# Reading the interface between BamE and a minibinder

An isoleucine, with an arginine and a lysine just after it in the chain, sat at the centre of this site. It belonged to our target, the outer membrane protein assembly factor BamE from Pseudomonadaceae, and facing it was a 71-residue minibinder. Nothing here was measured; every structure and every outcome was computed.

The target sequence: MVIVGQQDDGCGNLLTSSEKRQAIIRKEVRSGMSRADVENSLGKPDRVTASNGQQRYHYKEKRKGGSSRQVSFDEAGCVKK

The starting binder: SNGANAPRDGWSGRMNERELRLWARDMVRIKGGSRRASVKRVDMIAPYMSFRQYRRLRRLTRENLAAAHAQ

The predicted pose of the binder on its target:
Amino acid sequence: MVIVGQQDDGCGNLLTSSEKRQAIIRKEVRSGMSRADVENSLGKPDRVTASNGQQRYHYKEKRKGGSSRQVSFDEAGCVKK
Amino acid sequence: SNGANAPRDGWSGRMNERELRLWARDMVRIKGGSRRASVKRVDMIAPYMSFRQYRRLRRLTRENLAAAHAQ
Repeated sequence: MVIVGQQDDGCGNLLTSSEKRQAIIRKEVRSGMSRADVENSLGKPDRVTASNGQQRYHYKEKRKGGSSRQVSFDEAGCVKK
Repeated sequence: SNGANAPRDGWSGRMNERELRLWARDMVRIKGGSRRASVKRVDMIAPYMSFRQYRRLRRLTRENLAAAHAQ
């Protein structure tokens, strides 16, 4: 039997599954989301950079004149505050 | 999953009925969202689903909106 709904997200379970789904629906990023959660919300990043064991996802603007977006992760791979 | 134009690989394989119902629940739970906005929100994740999953999720979302309204 597989244990369902009690999965360690690697980020201290700061967000419930419901909160993650809601963020994904709204295309939002919140502290405590994992790299996978962010990819589910915003899609694959256009570029990934890393410094001091911490990664940053870069997203180019979706339309001309729009803003680019960055998501920073801590060493555990969790969105920083 | 293996294909030049298969962006839904991780989603399609994992959107069973249980997952669809969890998503439908959360479509309604978004703070400040109206009933109509919640149905439109299914479209925000539509690229990650098959057509059958999409139709099912929309139906489940409508049912959940109706149930919430009846309370």

That isoleucine was target I25. Around it gathered W23, M27 and I30 from the binder's first helix, and R41 and M44 from its second. Nearby, binder D26 paired with target R21, while binder W11 reached from a loop to target I24 and N40. Each variant was made from the best design so far, which we will call the parent sequence.

## 1. S12L

Within the binder, the S12L mutation sharply decreased predicted affinity. The loop serine had made no lasting contact, whereas leucine rested against target N40. But the binder shifted: although its W11 gained target K20 and its Y48 gained target E39, W11 lost both its packing and its hydrogen bond with N40. Binder D26 also lost its hydrogen bond to target S18. In this setting, the rearrangement apparently cost more than it returned.

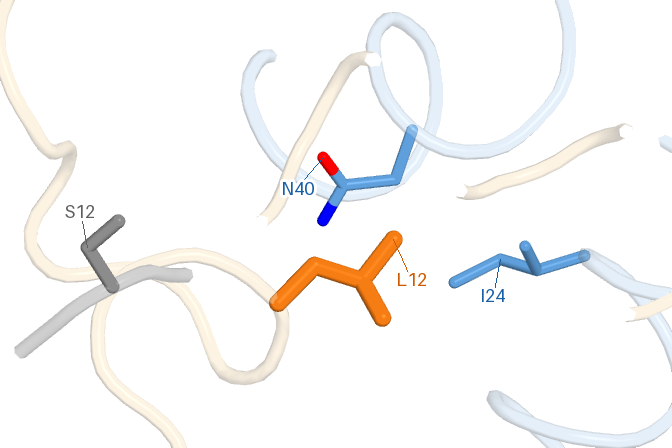
S12L near target I24 and N40, with the old binder laid onto the new pose, the old side chain gray, the new one orange and target residues blue. In every panel, a dashed line is a polar contact in that particular model; only those that persist from model to model count as bonds in the text.

## 2. W11L

What W11L did to predicted binding, relative to the parent sequence, was greatly reduce it. Tryptophan had covered target I24 and N40 and hydrogen-bonded to the latter. The smaller leucine found no stable partner, the pose moved, and binder D26 came away from target S18 and Q22. The starting pose may have relied on this loop for support.

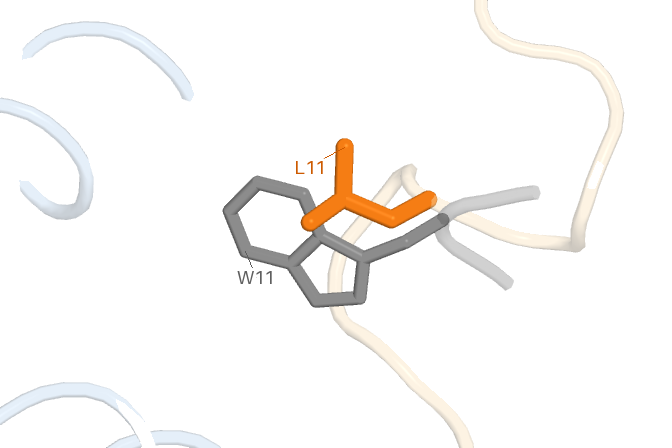
W11L, with the old binder laid onto the new pose and no target residue near enough to draw.

## 3. W23M

The W23M variant's computed affinity fell steeply. From the first helix, tryptophan had spread its rings across target R21, I24 and I25. With methionine, the binder could not be placed reliably. A thin, flexible chain probably could not replace that broad surface, despite being hydrophobic too.

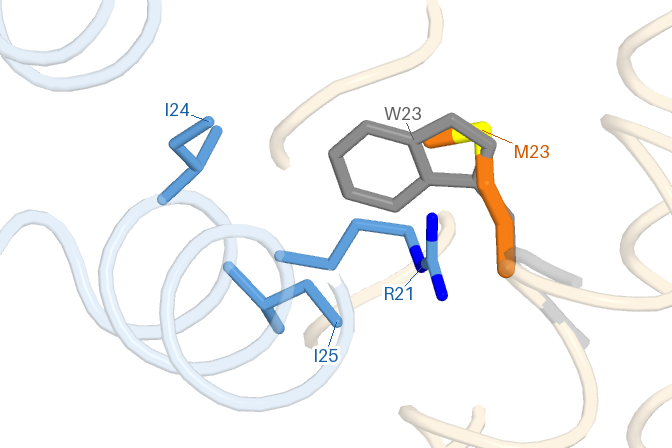
W23M laid onto the earlier pose, beside target R21, I24 and I25.

## 4. I30A

Once the binder acquired I30A, the complex was predicted to be far less stable. Further along the first helix, isoleucine had nestled against target Q22, I25 and R26. Alanine left no trustworthy pose to inspect, but its lone methyl group was presumably too short to cover I25 and the carbon stems of its neighbours.

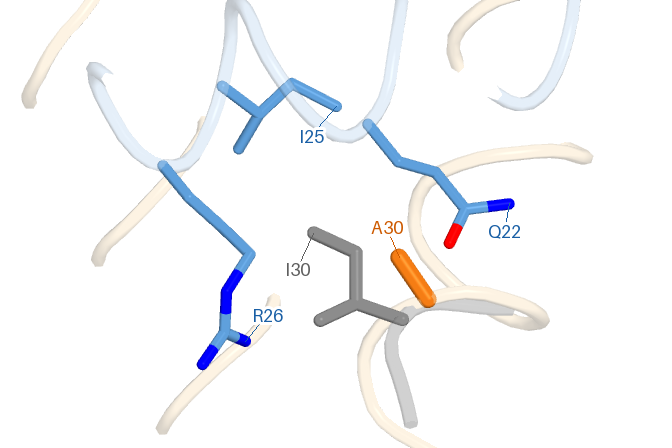
I30A laid onto the earlier pose, beside target Q22, I25 and R26.

## 5. R29Q

R29Q gave what was expected to be a much poorer binder than the parent sequence. This first-helix arginine had only grazed target S18 and Q22, yet with neutral glutamine the binder's placement became uncertain. The contacts did not explain so large an effect.

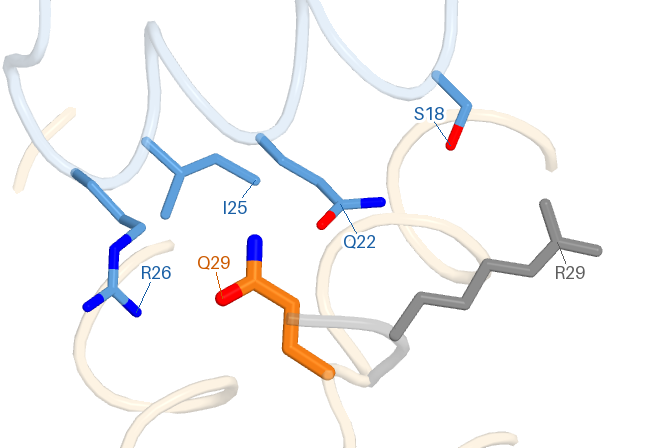
R29Q laid onto the earlier pose, beside target S18, Q22, I25 and R26.

## 6. D26S

The modelled interaction between the target and the D26S variant suffered badly. On the first helix, aspartate had formed a salt bridge with target R21, hydrogen-bonded to S18 and leaned on Q22. Serine yielded no convincing complex. Being shorter and uncharged, it could not offer the salt bridge, which was a plausible cause.

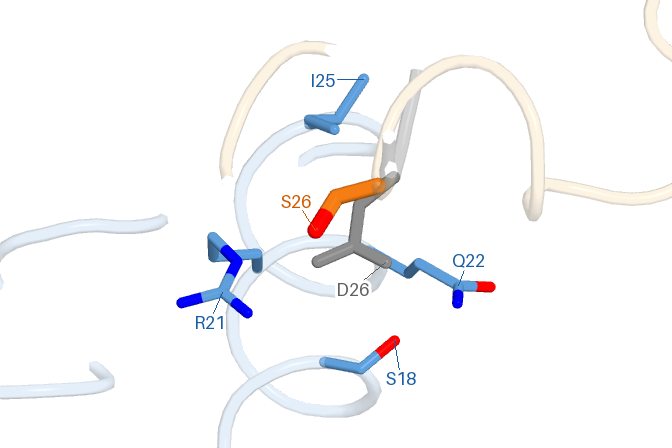
D26S laid onto the earlier pose, beside target S18, R21, Q22 and I25.

## 7. M44E

In the binder's second helix, M44E greatly increased predicted affinity. Methionine had lain against target I25 and K27, with a backbone hydrogen bond to K27. Glutamate instead formed a salt bridge with that loop lysine, suggesting that an opposite charge suited this spot better than a nonpolar chain.

The pose moved as well. Binder K31 and R41 gained hydrogen bonds to the target backbone at I25 and I24, respectively, which may have helped. Binder D26 let go of target S18 and Q22, and binder R29 approached the similarly charged target R26. M44E was carried forward in the parent sequence.

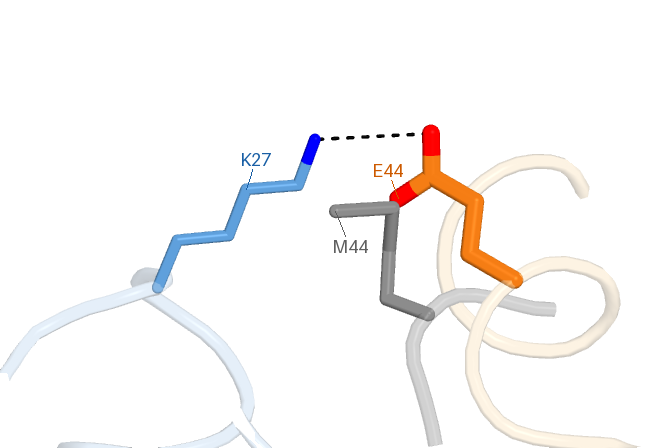
M44E and target K27, with the old binder laid onto the new pose.

## 8. W11F

What W11F did to computed binding was essentially nothing. In the new parent sequence, the loop tryptophan rested on target N40, and phenylalanine did likewise despite a shift in pose. The smaller ring seemed sufficient for that contact, but brought no advantage, so W11 stayed.

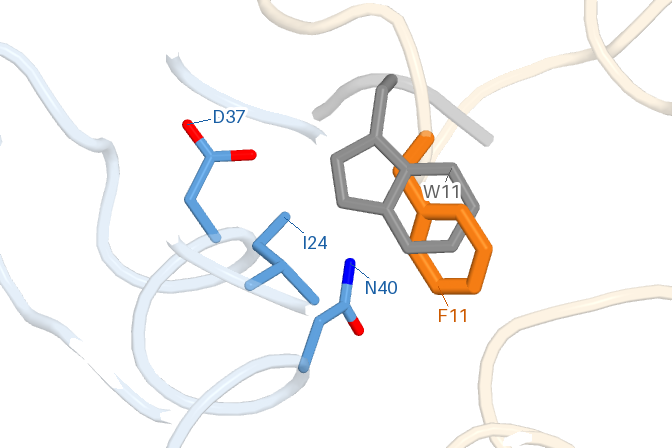
W11F with target I24, D37 and N40.

## 9. S12L

The S12L variant's predicted affinity, now with E44 present, increased. Leucine again replaced an unengaged serine and met target N40, and binder W11 again left N40. This time the tryptophan lay along target S17, K20, R21 and I24. That broader coverage may have outweighed the loss of binder E19's salt bridge to target R21 and binder Y48's hydrogen bond to the backbone of target K44.

Notice that the same mutation had been very harmful before M44E: its value depended on the rest of the binder. L12 joined E44 in the parent sequence.

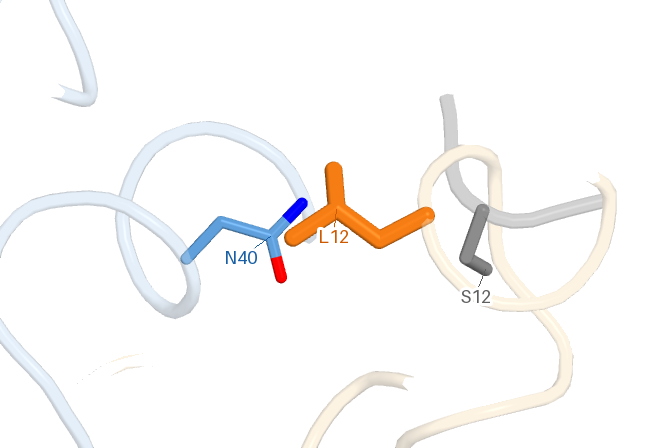
S12L with target N40.

## 10. W11F

With W11F added beside L12, the modelled complex was about as stable as before. Phenylalanine kept the packing against target S17, K20, R21 and I24 and added backbone hydrogen bonds to D37 and N40. Binder N5 also reached target R35, A36 and E39, while binder R41 lost its packing on target I25. The extra contacts brought no clear gain, and the mutation was not kept.

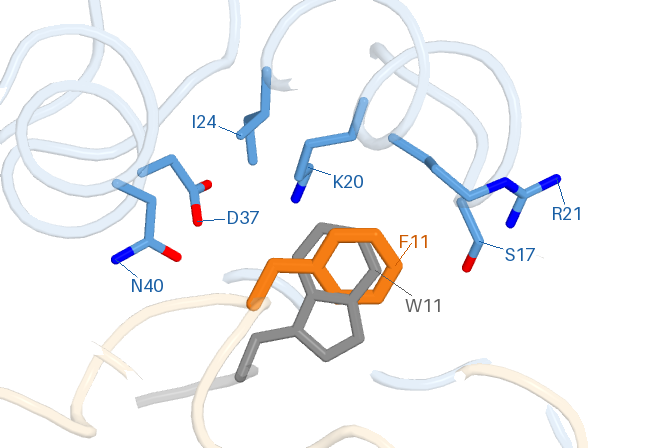
W11F with target S17, K20, R21, I24, D37 and N40.

## 11. E44S

E44S made for a poorer predicted binder than the parent sequence. Serine still hydrogen-bonded to target K27, but the salt bridge was gone. The pose shifted, separating binder W11 from target I24 and breaking binder K31's bond to the backbone of target I25. With methionine and serine both inferior to glutamate, negative charge looked like the useful property here.

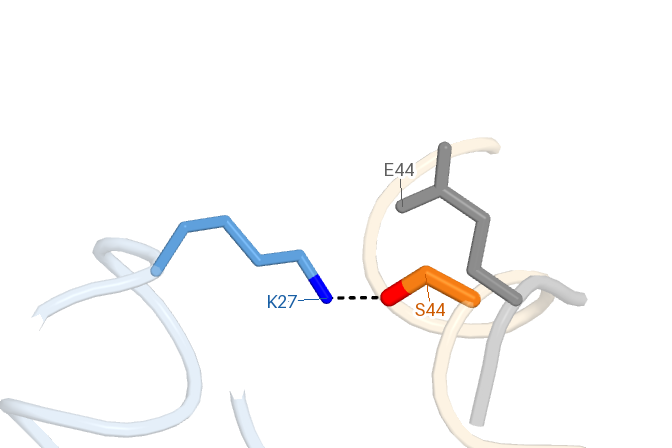
E44S with target K27.

## 12. Y48Q

The computed interaction between the target and the Y48Q variant suffered. From the second helix, tyrosine had lain across target E39 and N40 and hydrogen-bonded to E39. Glutamine retained only the packing on N40. It presumably lacked the reach and flat surface of a ring tipped with a hydroxyl.

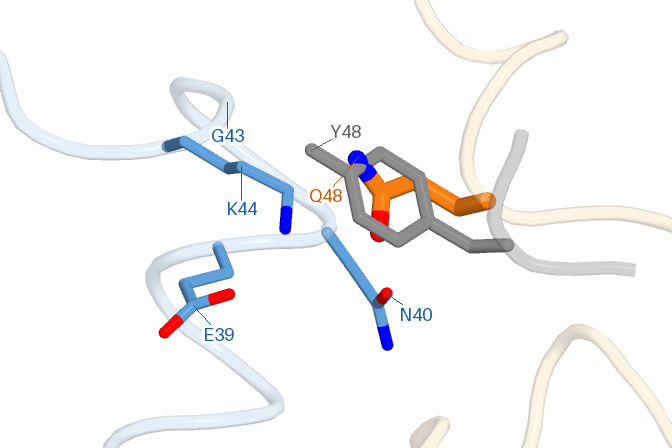
Y48Q with target E39, N40, G43 and K44.

## 13. W11D

Within the binder's loop, W11D did not appreciably alter predicted affinity. Aspartate gave up the packing along target S17, K20, R21 and I24 and sat near another negative charge, target D37. We might have expected a penalty, and the contacts did not explain its absence. Perhaps, with E44 and L12 in place, the binder no longer depended on its residue 11.

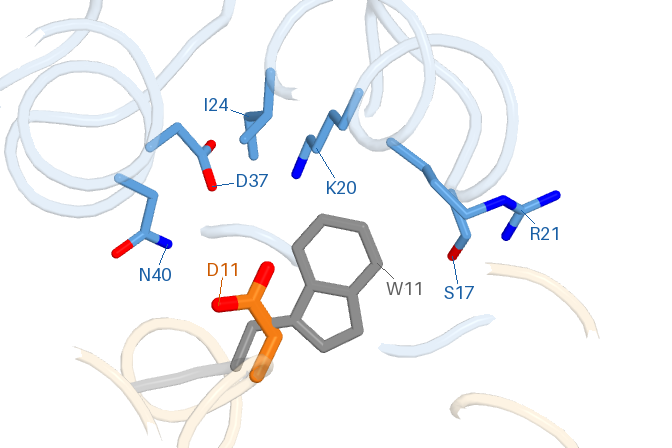
W11D with target S17, K20, R21, I24, D37 and N40.

## 14. W11Q

Relative to the parent sequence, W11Q did next to nothing to predicted binding. Glutamine held none of tryptophan's contacts and formed no persistent ones of its own, although binder E19 regained its salt bridge to target R21. Here too, the large ring seemed dispensable.

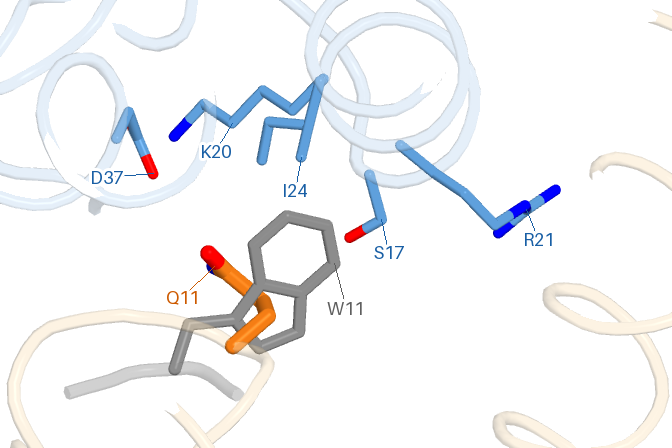
W11Q with target S17, K20, R21, I24 and D37.

## 15. W11S

The W11S variant's expected affinity was maintained. Serine exchanged tryptophan's packing for a backbone hydrogen bond to target N40. Binder Y48 meanwhile lost its hydrogen bond to target E39, hinting that this bond was not the whole of tyrosine's value. None of these polar replacements displaced W11 from the parent sequence.

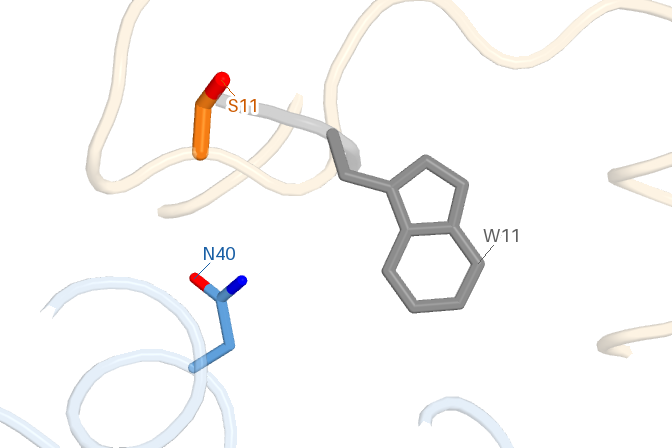
W11S and target N40, with the old binder laid onto the new pose.

## 16. L22D

When the binder acquired L22D, the complex was predicted to be about as stable as before. The first-helix leucine had leaned on target R21, whereas aspartate only brushed it and formed no salt bridge. An opposite charge nearby was apparently not enough without the geometry to pair, and L22 stayed.

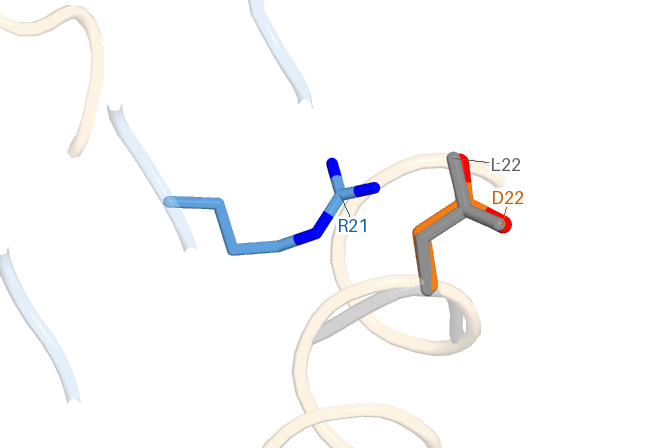
L22D with target R21.

## What this target wanted

The best design overall was variant 9, carrying S12L+M44E. It was predicted to bind far better than the start, with a confidently modelled interface.

The final binder: SNGANAPRDGWLGRMNERELRLWARDMVRIKGGSRRASVKRVDEIAPYMSFRQYRRLRRLTRENLAAAHAQ

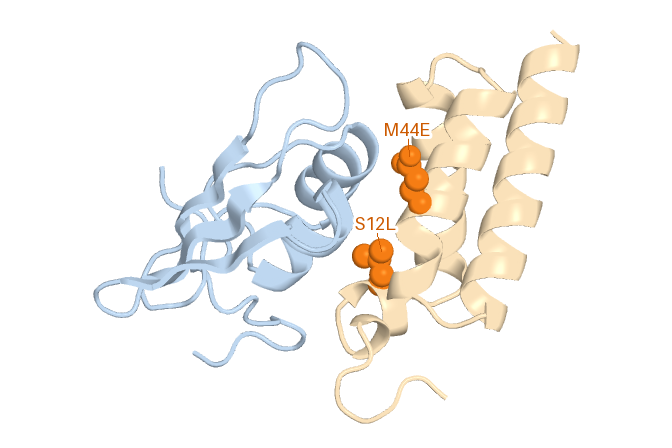
The whole final complex, with the target pale blue, the binder pale orange and the side chains changed by S12L+M44E as orange spheres.

So what should we take away? The predictions favored bulky hydrophobic side chains around target I25, with a broad aromatic at binder position 23 and a branched aliphatic at 30. On either side, they favored acids placed to form salt bridges: binder D26 with target R21, and binder E44 with target K27. Binder K31 and R41 added hydrogen bonds to the target backbone, though neither was varied.

Near target E39 and N40, the predictions favored tyrosine at binder position 48 and, once E44 was present, leucine at 12. In that final setting, binder position 11 accepted aromatic, polar and acidic side chains, and position 22 tolerated aspartate.

The changes to avoid, by these predictions, were shrinking binder W23 or I30, swapping either paired acid for serine, and replacing Y48 with glutamine. In the starting binder, W11L and the unexplained R29Q were also costly. Each preference belonged to the sequence in which it was seen, and as S12L showed, one mutation elsewhere could reverse it.